# Reading the interface of a minibinder against a DUF4176 protein

The target is a DUF4176 domain-containing protein from Bacillota: MSQDIHNTDSLLPVGSVVILKGLDQTIMIYGRMQRQLGKSILWDYVGCPYPQGFLSEDYNIFFNHNQVYQTLFKGYETETELELREKLVEKFKQ

The starting design is an 86-residue minibinder: GFKKRVRKIFKLAKKALKQEDDAEQASQLDMLRVLLKMLIDSEDDDDKKKKAMLRRFLKVYKKDKNTSKAIKRLIKITEKVFGFNN

Folding the sequences together gives this model.
Amino acid sequence: MSQDIHNTDSLLPVGSVVILKGLDQTIMIYGRMQRQLGKSILWDYVGCPYPQGFLSEDYNIFFNHNQVYQTLFKGYETETELELREKLVEKFKQ
Amino acid sequence: GFKKRVRKIFKLAKKALKQEDDAEQASQLDMLRVLLKMLIDSEDDDDKKKKAMLRRFLKVYKKDKNTSKAIKRLIKITEKVFGFNN
């Protein structure tokens, strides 16, 4: 978990669409608190190109919250999403 | 041509990414890798637009003080390959 995620409200919900610093391609977040295969690094997010969606592992982007330049759409939030979000933040809290 | 040069940088980015253990450096390389992949696979034949997208990415990370040595080296190579001026 990056230093930028200090509470539940800071971690974006899955389905959020963002602009990353320097990247013209918009990205949809589809996973959180993920590791790349074969690496020990814990990422805040994994995303795919928007609007294309998941095309293949070759188009996946792993990134941290501090690389988000702008949030264009905040994903759908429910009680179950908030419960999961809190568990993720607590589980990987430093 | 343009796509051949993009494929050259894409291969270098993938190689660098496999060797990278630092989270911030790996993310910068991964973003570059995906940008290049999209430029290669794009059916849009507007090479001027694609070149501008690549140049913008390089400008952002060239100025960022946290940019890794691996990305700085790839920026320099990419600028030489595409004839971008410093």
């Amino acid at each position: 978990m990056s230093q930028d995620i200090h509470n539940t409200d800071s971690l974006l919900p899955v389905g959020s669409v963002v602009i990353l610093k320097g990247l013209d391609q918009t990205i949809m977040i589809y996973g959180r608190m993920q590791r790349q295969l074969g690496k020990s690094i814990l990422w805040d997010y994994v995303g795919c190109p928007y609007p294309q969606g998941f095309l293949s592992e070759d188009y996946n982007i792993f990134f941290n919250h501090n690389q988000v330049y702008q949030t264009l759409f905040k994903g759908y939030e429910t009680e179950t999403e908030l419960e999961l979000r809190e568990k993720l933040v607590e589980k990987f809290k430093q | 041509g343009f796509k051949k040069r993009v494929r050259k940088i894409f291969k270098l980015a993938k190689k660098a990414l496999k060797q990278e253990d630092d989270a911030e450096q790996a993310s910068q390389l991964d973003m570059l890798r995906v940008l290049l992949k999209m430029l290669i696979d794009s059916e849009d034949d507007d090479d001027k637009k694609k070149k501008a997208m690549l140049r913008r990415f390089l400008k952002v990370y060239k100025k960022d003080k946290n940019t890794s040595k691996a990305i700085k080296r790839l920026i320099k190579i990419t600028e030489k390959v595409f004839g971008f001026n410093n």

The binder's helix 2 lies across the target's hydrophobic L20, L23, W43, Y59 and I61, with acidic D58 alongside. Helix 3 meets the target loop from K21 to D24, and helix 1 reaches target K39. All structures and outcomes here are computed predictions about the interface, not measurements.

## Round 1

Edits L35F, M38F and F57L change residues that rest against target L23, Q25/Y59 and G22, respectively. The variant scores far below the start, with no reliable binding pose. Larger rings on helix 2 may crowd the site, but no edit is isolated.

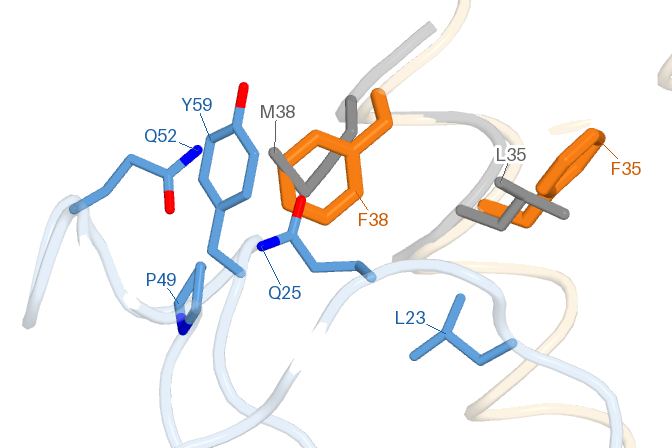
M38F and L35F near target L23, Q25 and Y59, with old side chains gray, new ones orange and target residues blue. These views use one predicted model apiece and draw its polar contacts as dashes; the text counts only contacts that most of the models share.

## Round 2

F57T replaces the helix 3 ring lying against target G22. It is predicted to be damaging. Threonine only grazes G22, while binder M53 and Y61 lose target D24 and K21. A small polar residue probably supports this edge poorly.

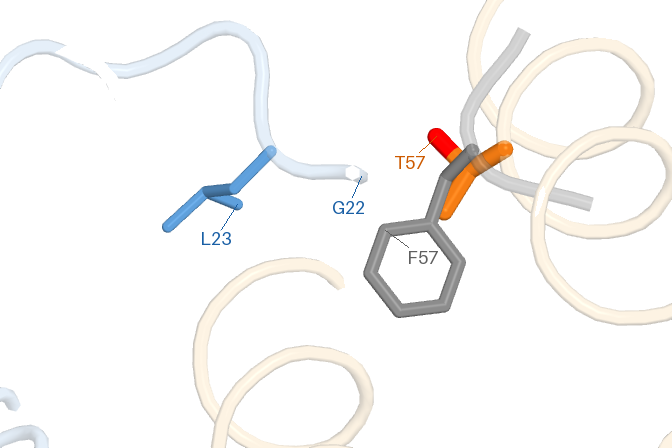
F57T beside target G22 and L23.

## Round 3

S27R, V34L and F57V come together. Binder S27 touches target W43 and hydrogen-bonds to Q67 and the F62 backbone, V34 covers target Y59 and I61, and F57 meets target G22. The set is predicted to be tolerated, and the start remains the running best. R27 leans on target Q67, L34 keeps valine's partners, and V57 disengages. New helix 1 contacts with target D58 may offset the losses.

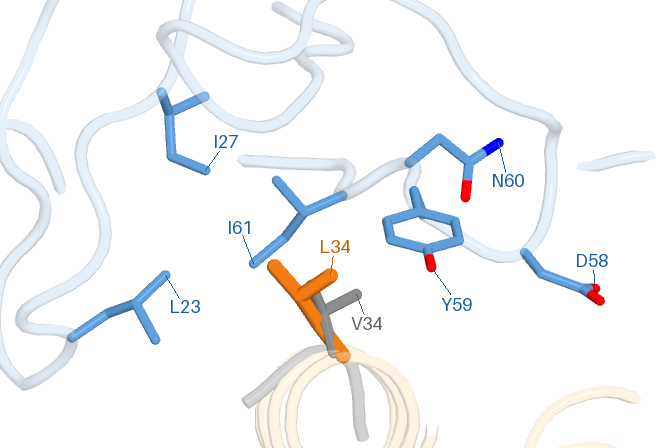
V34L near target Y59 and I61.

## Round 4

R33E replaces an arginine hydrogen-bonded to the target backbone at D58 and N60, and R56H replaces one salt-bridged to target D24. The pair is inferior by the score, and its placement is uncertain. Losing positive charge near these acids is a plausible cause.

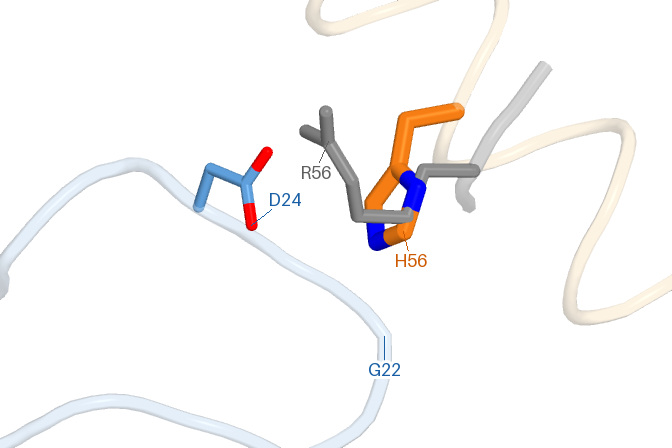
R56H near target G22 and D24.

## Round 5

M31Y changes the residue against target L20, while R33T changes the hydrogen-bond donor to target D58 and N60. The result falls far below the running best. No dependable pose emerges, so added bulk and lost hydrogen bonds both remain possible explanations.

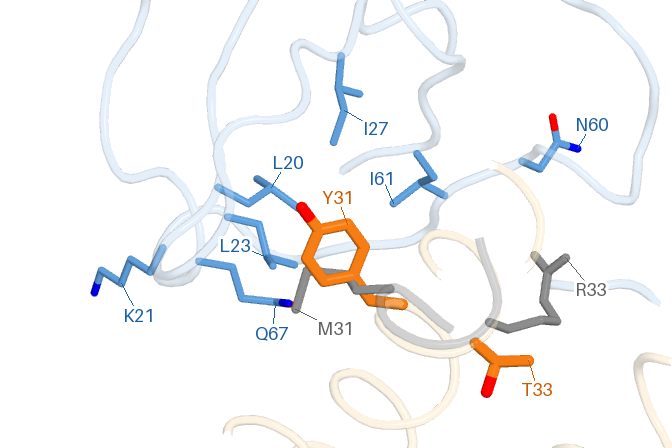
M31Y and R33T near target L20, L23 and N60.

## Round 6

L17E alters a residue linked to target K39 by a backbone hydrogen bond, and D30G removes an aspartate bonded to the target's F62 backbone. The pair is predicted to be highly advantageous and becomes the running best. E17 keeps its bond, and G30 just brushes target I61. Binder F10 now rests against target D58, binder K14 forms a salt bridge with that acid, and binder K18 gains a backbone bond to target K39, although contacts from binder L35 and M53 lapse. Burying aspartate beside a hydrophobic strand may have cost more than its hydrogen bond repaid, but the edits are not separated.

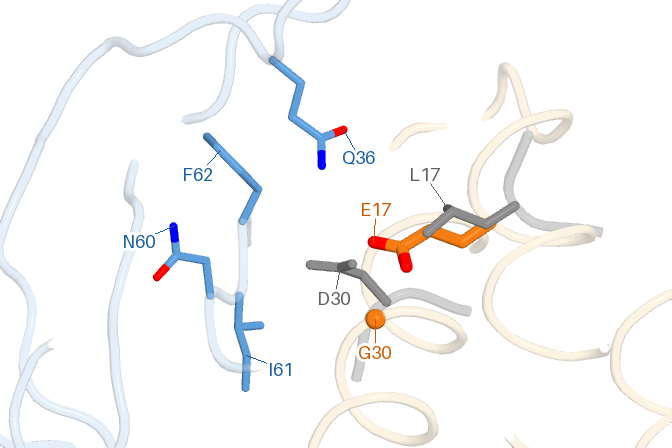
D30G and L17E near target Q36, I61 and F62.

## Round 7

A23D swaps a helix 2 alanine nestled against target I41 and W43. It scores far below the running best. Aspartate keeps only W43, the pose shifts, and helix 1 loses contacts with target D58 and K39. This nonpolar patch probably accommodates charge poorly.

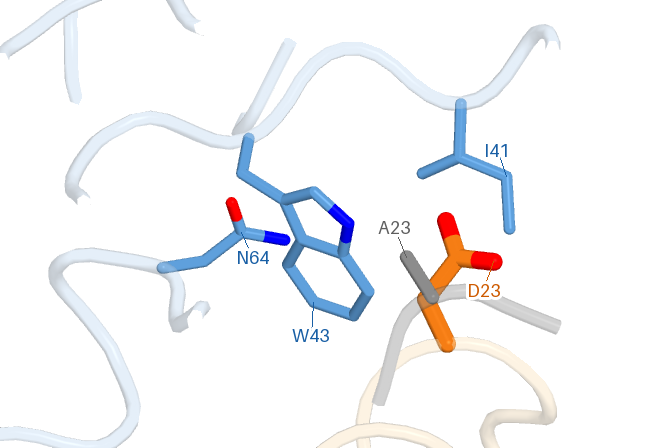
A23D beside target I41 and W43.

## Round 8

Of the edits E43D, F57L and K59R, only F57L changes a steady contact, with target G22. The trio is superior by the score and is carried forward. Leucine keeps G22, while D43 and R59 stay unengaged. Binder L35, M38 and M53 gain target L23, P49 and D24, respectively, though contacts with target I41 and K21 are lost. Leucine may let the helices settle differently, but cannot take sole credit.

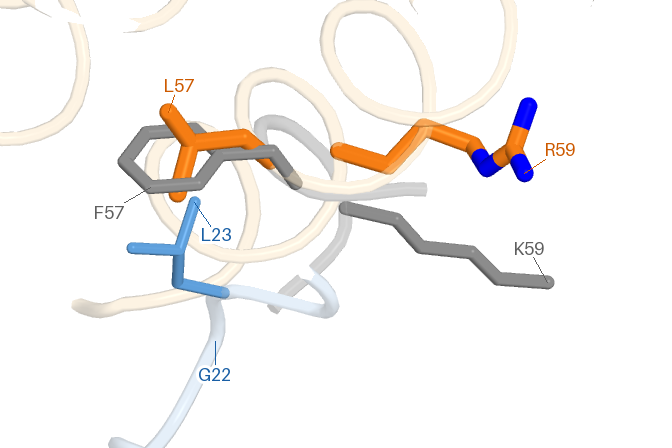
F57L and K59R, with target G22 and L23.

## Round 9

M38H replaces the methionine lying among target Q25, P49 and Y59. The edit is predicted to be damaging. Histidine hydrogen-bonds to Q25 and keeps Y59 but leaves P49, and binder L35 and M53 lose their contacts. A flexible, nonpolar chain seems to fit better than a polar ring.

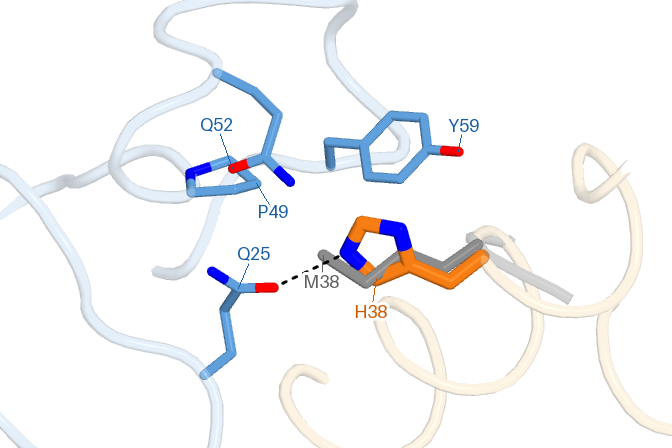
M38H among target Q25, P49 and Y59.

## Round 10

L35H changes the leucine that meets target L23. This variant is far inferior by the score and has no reliable pose. Histidine is probably too polar or rigid for a leucine-to-leucine contact.

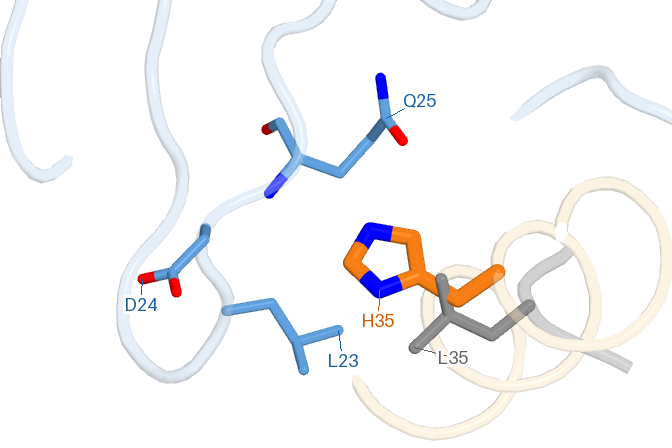
L35H near target L23, D24 and Q25.

## Round 11

Q28I edits a helix 2 position with no lasting target contact. It scores above the running best and takes its place. Isoleucine makes no steady contact either, yet binder R56 now presses against target D24, and binder Y61 meets target K21 and bonds to its backbone. The benefit appears indirect, perhaps through better packing within the binder.

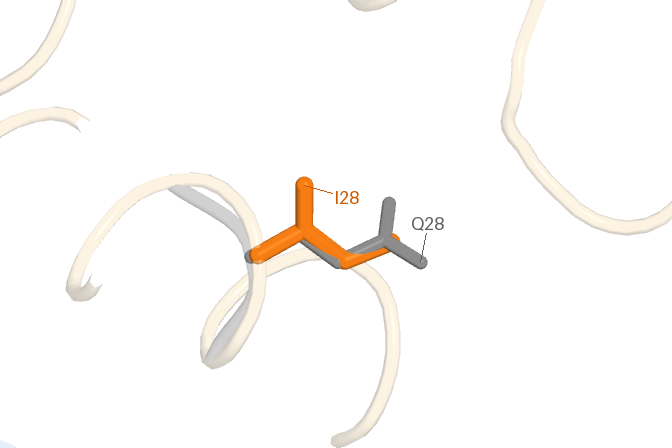
Q28I, with no target residue close enough to draw.

## Round 12

M38F and M53K replace methionines touching target Q25/P49/Y59 and D24/Q25, respectively. Together they score below the running best. F38 adds target Q52, but K53 only skims target D24, and binder L35 loses target L23. The ring may gain its extra reach at its neighbor's expense.

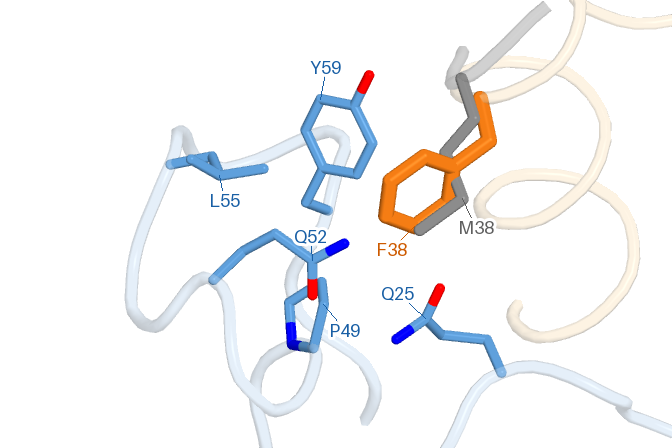
M38F among target Q25, P49, Q52 and Y59.

## Round 13

E17T, V34R and Y61W alter the binder's links to target K39, Y59/I61 and K21, respectively. The combination is predicted to be severely damaging, leaving no trustworthy pose. Arginine's charge in the hydrophobic center is a likely, though unisolated, cause.

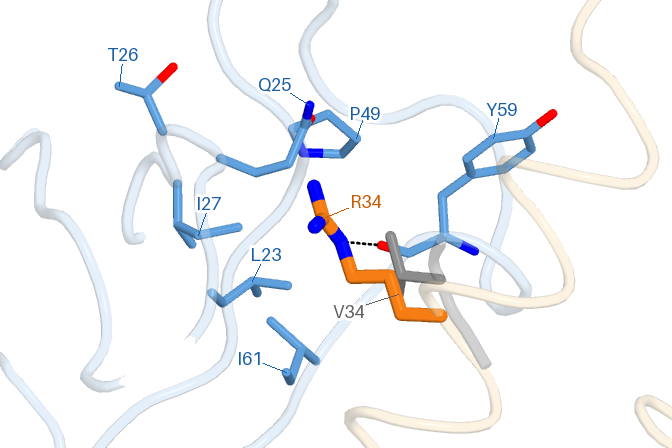
V34R near target P49, Y59 and I61.

## Round 14

R33A edits the arginine bonded to the target backbone at D58 and N60. K37E edits a lysine that lies along target Y59 and D58 and pairs with the latter's charge. The variant scores far below the running best. A33 disengages, E37 puts negative charge beside target D58, and binder K14 loses its salt bridge. Repulsion and missing hydrogen bonds probably both contribute.

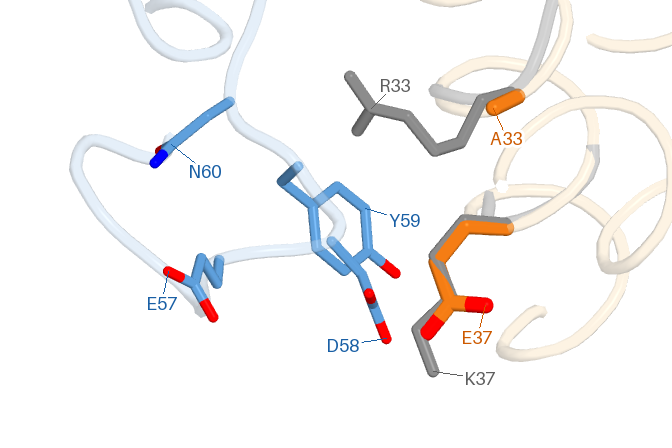
K37E and R33A near target D58, Y59 and N60.

## Round 15

E17N and E20K change residues with backbone hydrogen bonds to target K39, and L57P changes the contact with target G22. By the score, the set is far inferior. All three new residues make only glancing contact, and binder M53, R56 and V60 lose packing against the target loop. Proline may distort helix 3.

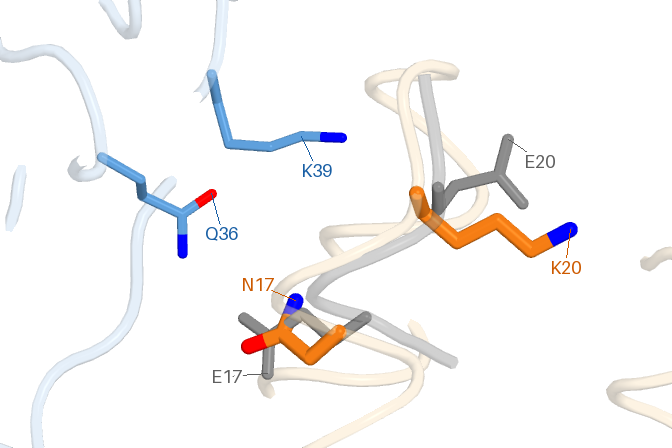
E20K and E17N near target Q36 and K39.

## Round 16

M53D replaces the methionine against target D24 and Q25. It scores about level with the running best and is not kept. Aspartate sits near the like-charged D24, so the contacts do not explain this tolerance.

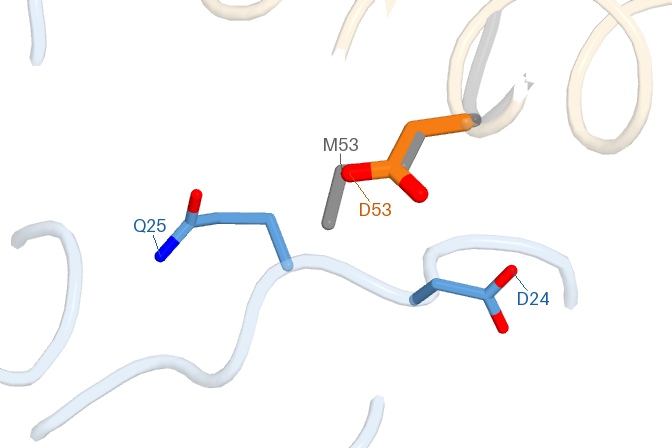
M53D beside target D24 and Q25.

## Round 17

D22T, R56M and L57F alter a faint contact with target I41, a salt bridge to target D24 and packing against target G22, respectively. They are predicted to be tolerated, leaving the running best unchanged. T22 and F57 touch lightly, while M56 spreads over target G22, L23 and D24, perhaps compensating for the lost charge pair.

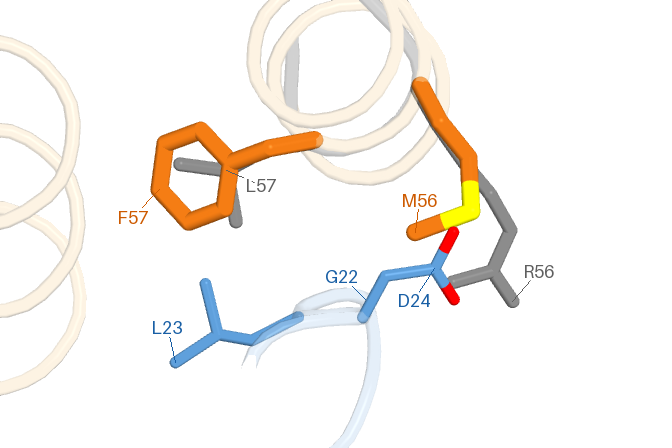
R56M and L57F near target G22, L23 and D24.

## Round 18

F10K, K37Y and M38W change residues contacting target D58, D58/Y59 and Q25/P49/Y59, respectively. The variant is inferior by the score. K10 disengages, Y37 retains packing and adds a backbone bond to target Y59 but lacks the salt bridge, and W38 reaches target Q52. The losses around target D58 may outweigh these additions.

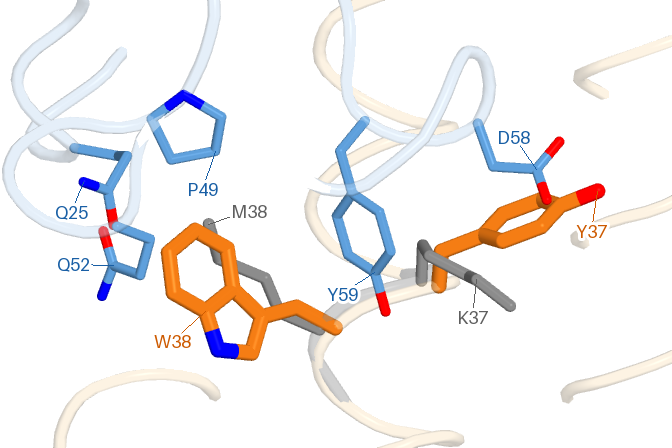
M38W and K37Y near target Q52, D58 and Y59.

## Round 19

R56Y replaces the arginine paired with target D24. The score hardly moves, and the edit is not retained. Tyrosine lies against target G22 and D24, suggesting that packing can stand in for this salt bridge.

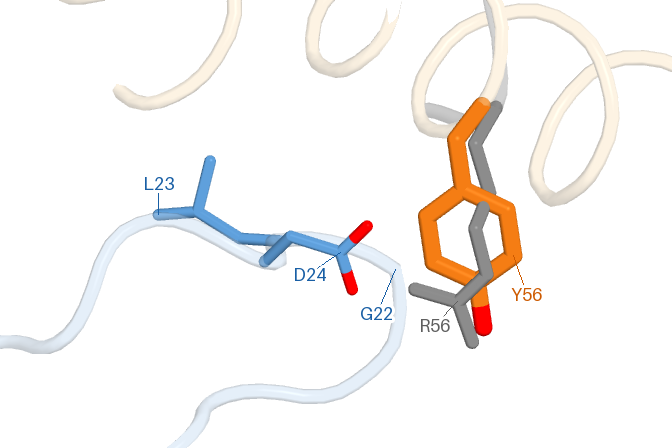
R56Y beside target G22, L23 and D24.

## The final design and what the target favors

The overall best comes from round 11, carries L17E, Q28I, D30G, E43D, F57L and K59R, and scores far above the start: GFKKRVRKIFKLAKKAEKQEDDAEQASILGMLRVLLKMLIDSDDDDDKKKKAMLRRLLRVYKKDKNTSKAIKRLIKITEKVFGFNN

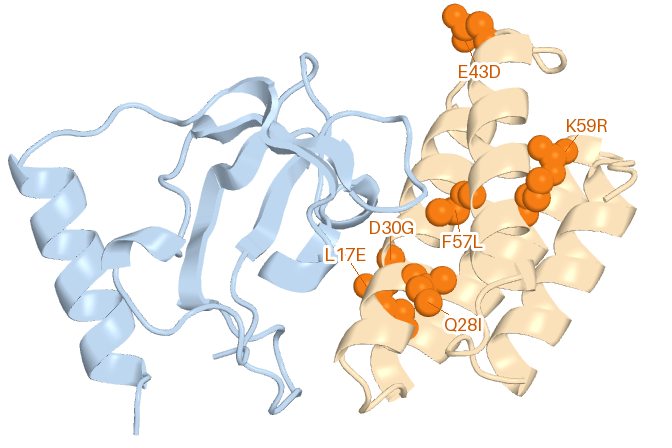
The final complex, with the target pale blue, the binder pale orange and side chains changed from the start as orange spheres.

The predictions favor a nonpolar face on helix 2. Binder A23 fits against target I41 and W43, binder M31 and L35 against target L23, binder V34 over target Y59 and I61, and flexible M38 among target Q25, P49 and Y59. Around target D58, they favor keeping the binder's F10 and positively charged K14, R33 and K37. Isoleucine at binder position 28 seems to help indirectly, while glycine at 30 and leucine at 57 are supported only in combination with other edits. Positions 53 and 56 are more permissive.

In the binder, the predictions argue against aspartate at 23, histidine at 35 or 38, and threonine at 57. Less directly, combined edits also warn against acids at 33 or 37, charge at 34, large rings at 38 and proline within helix 3.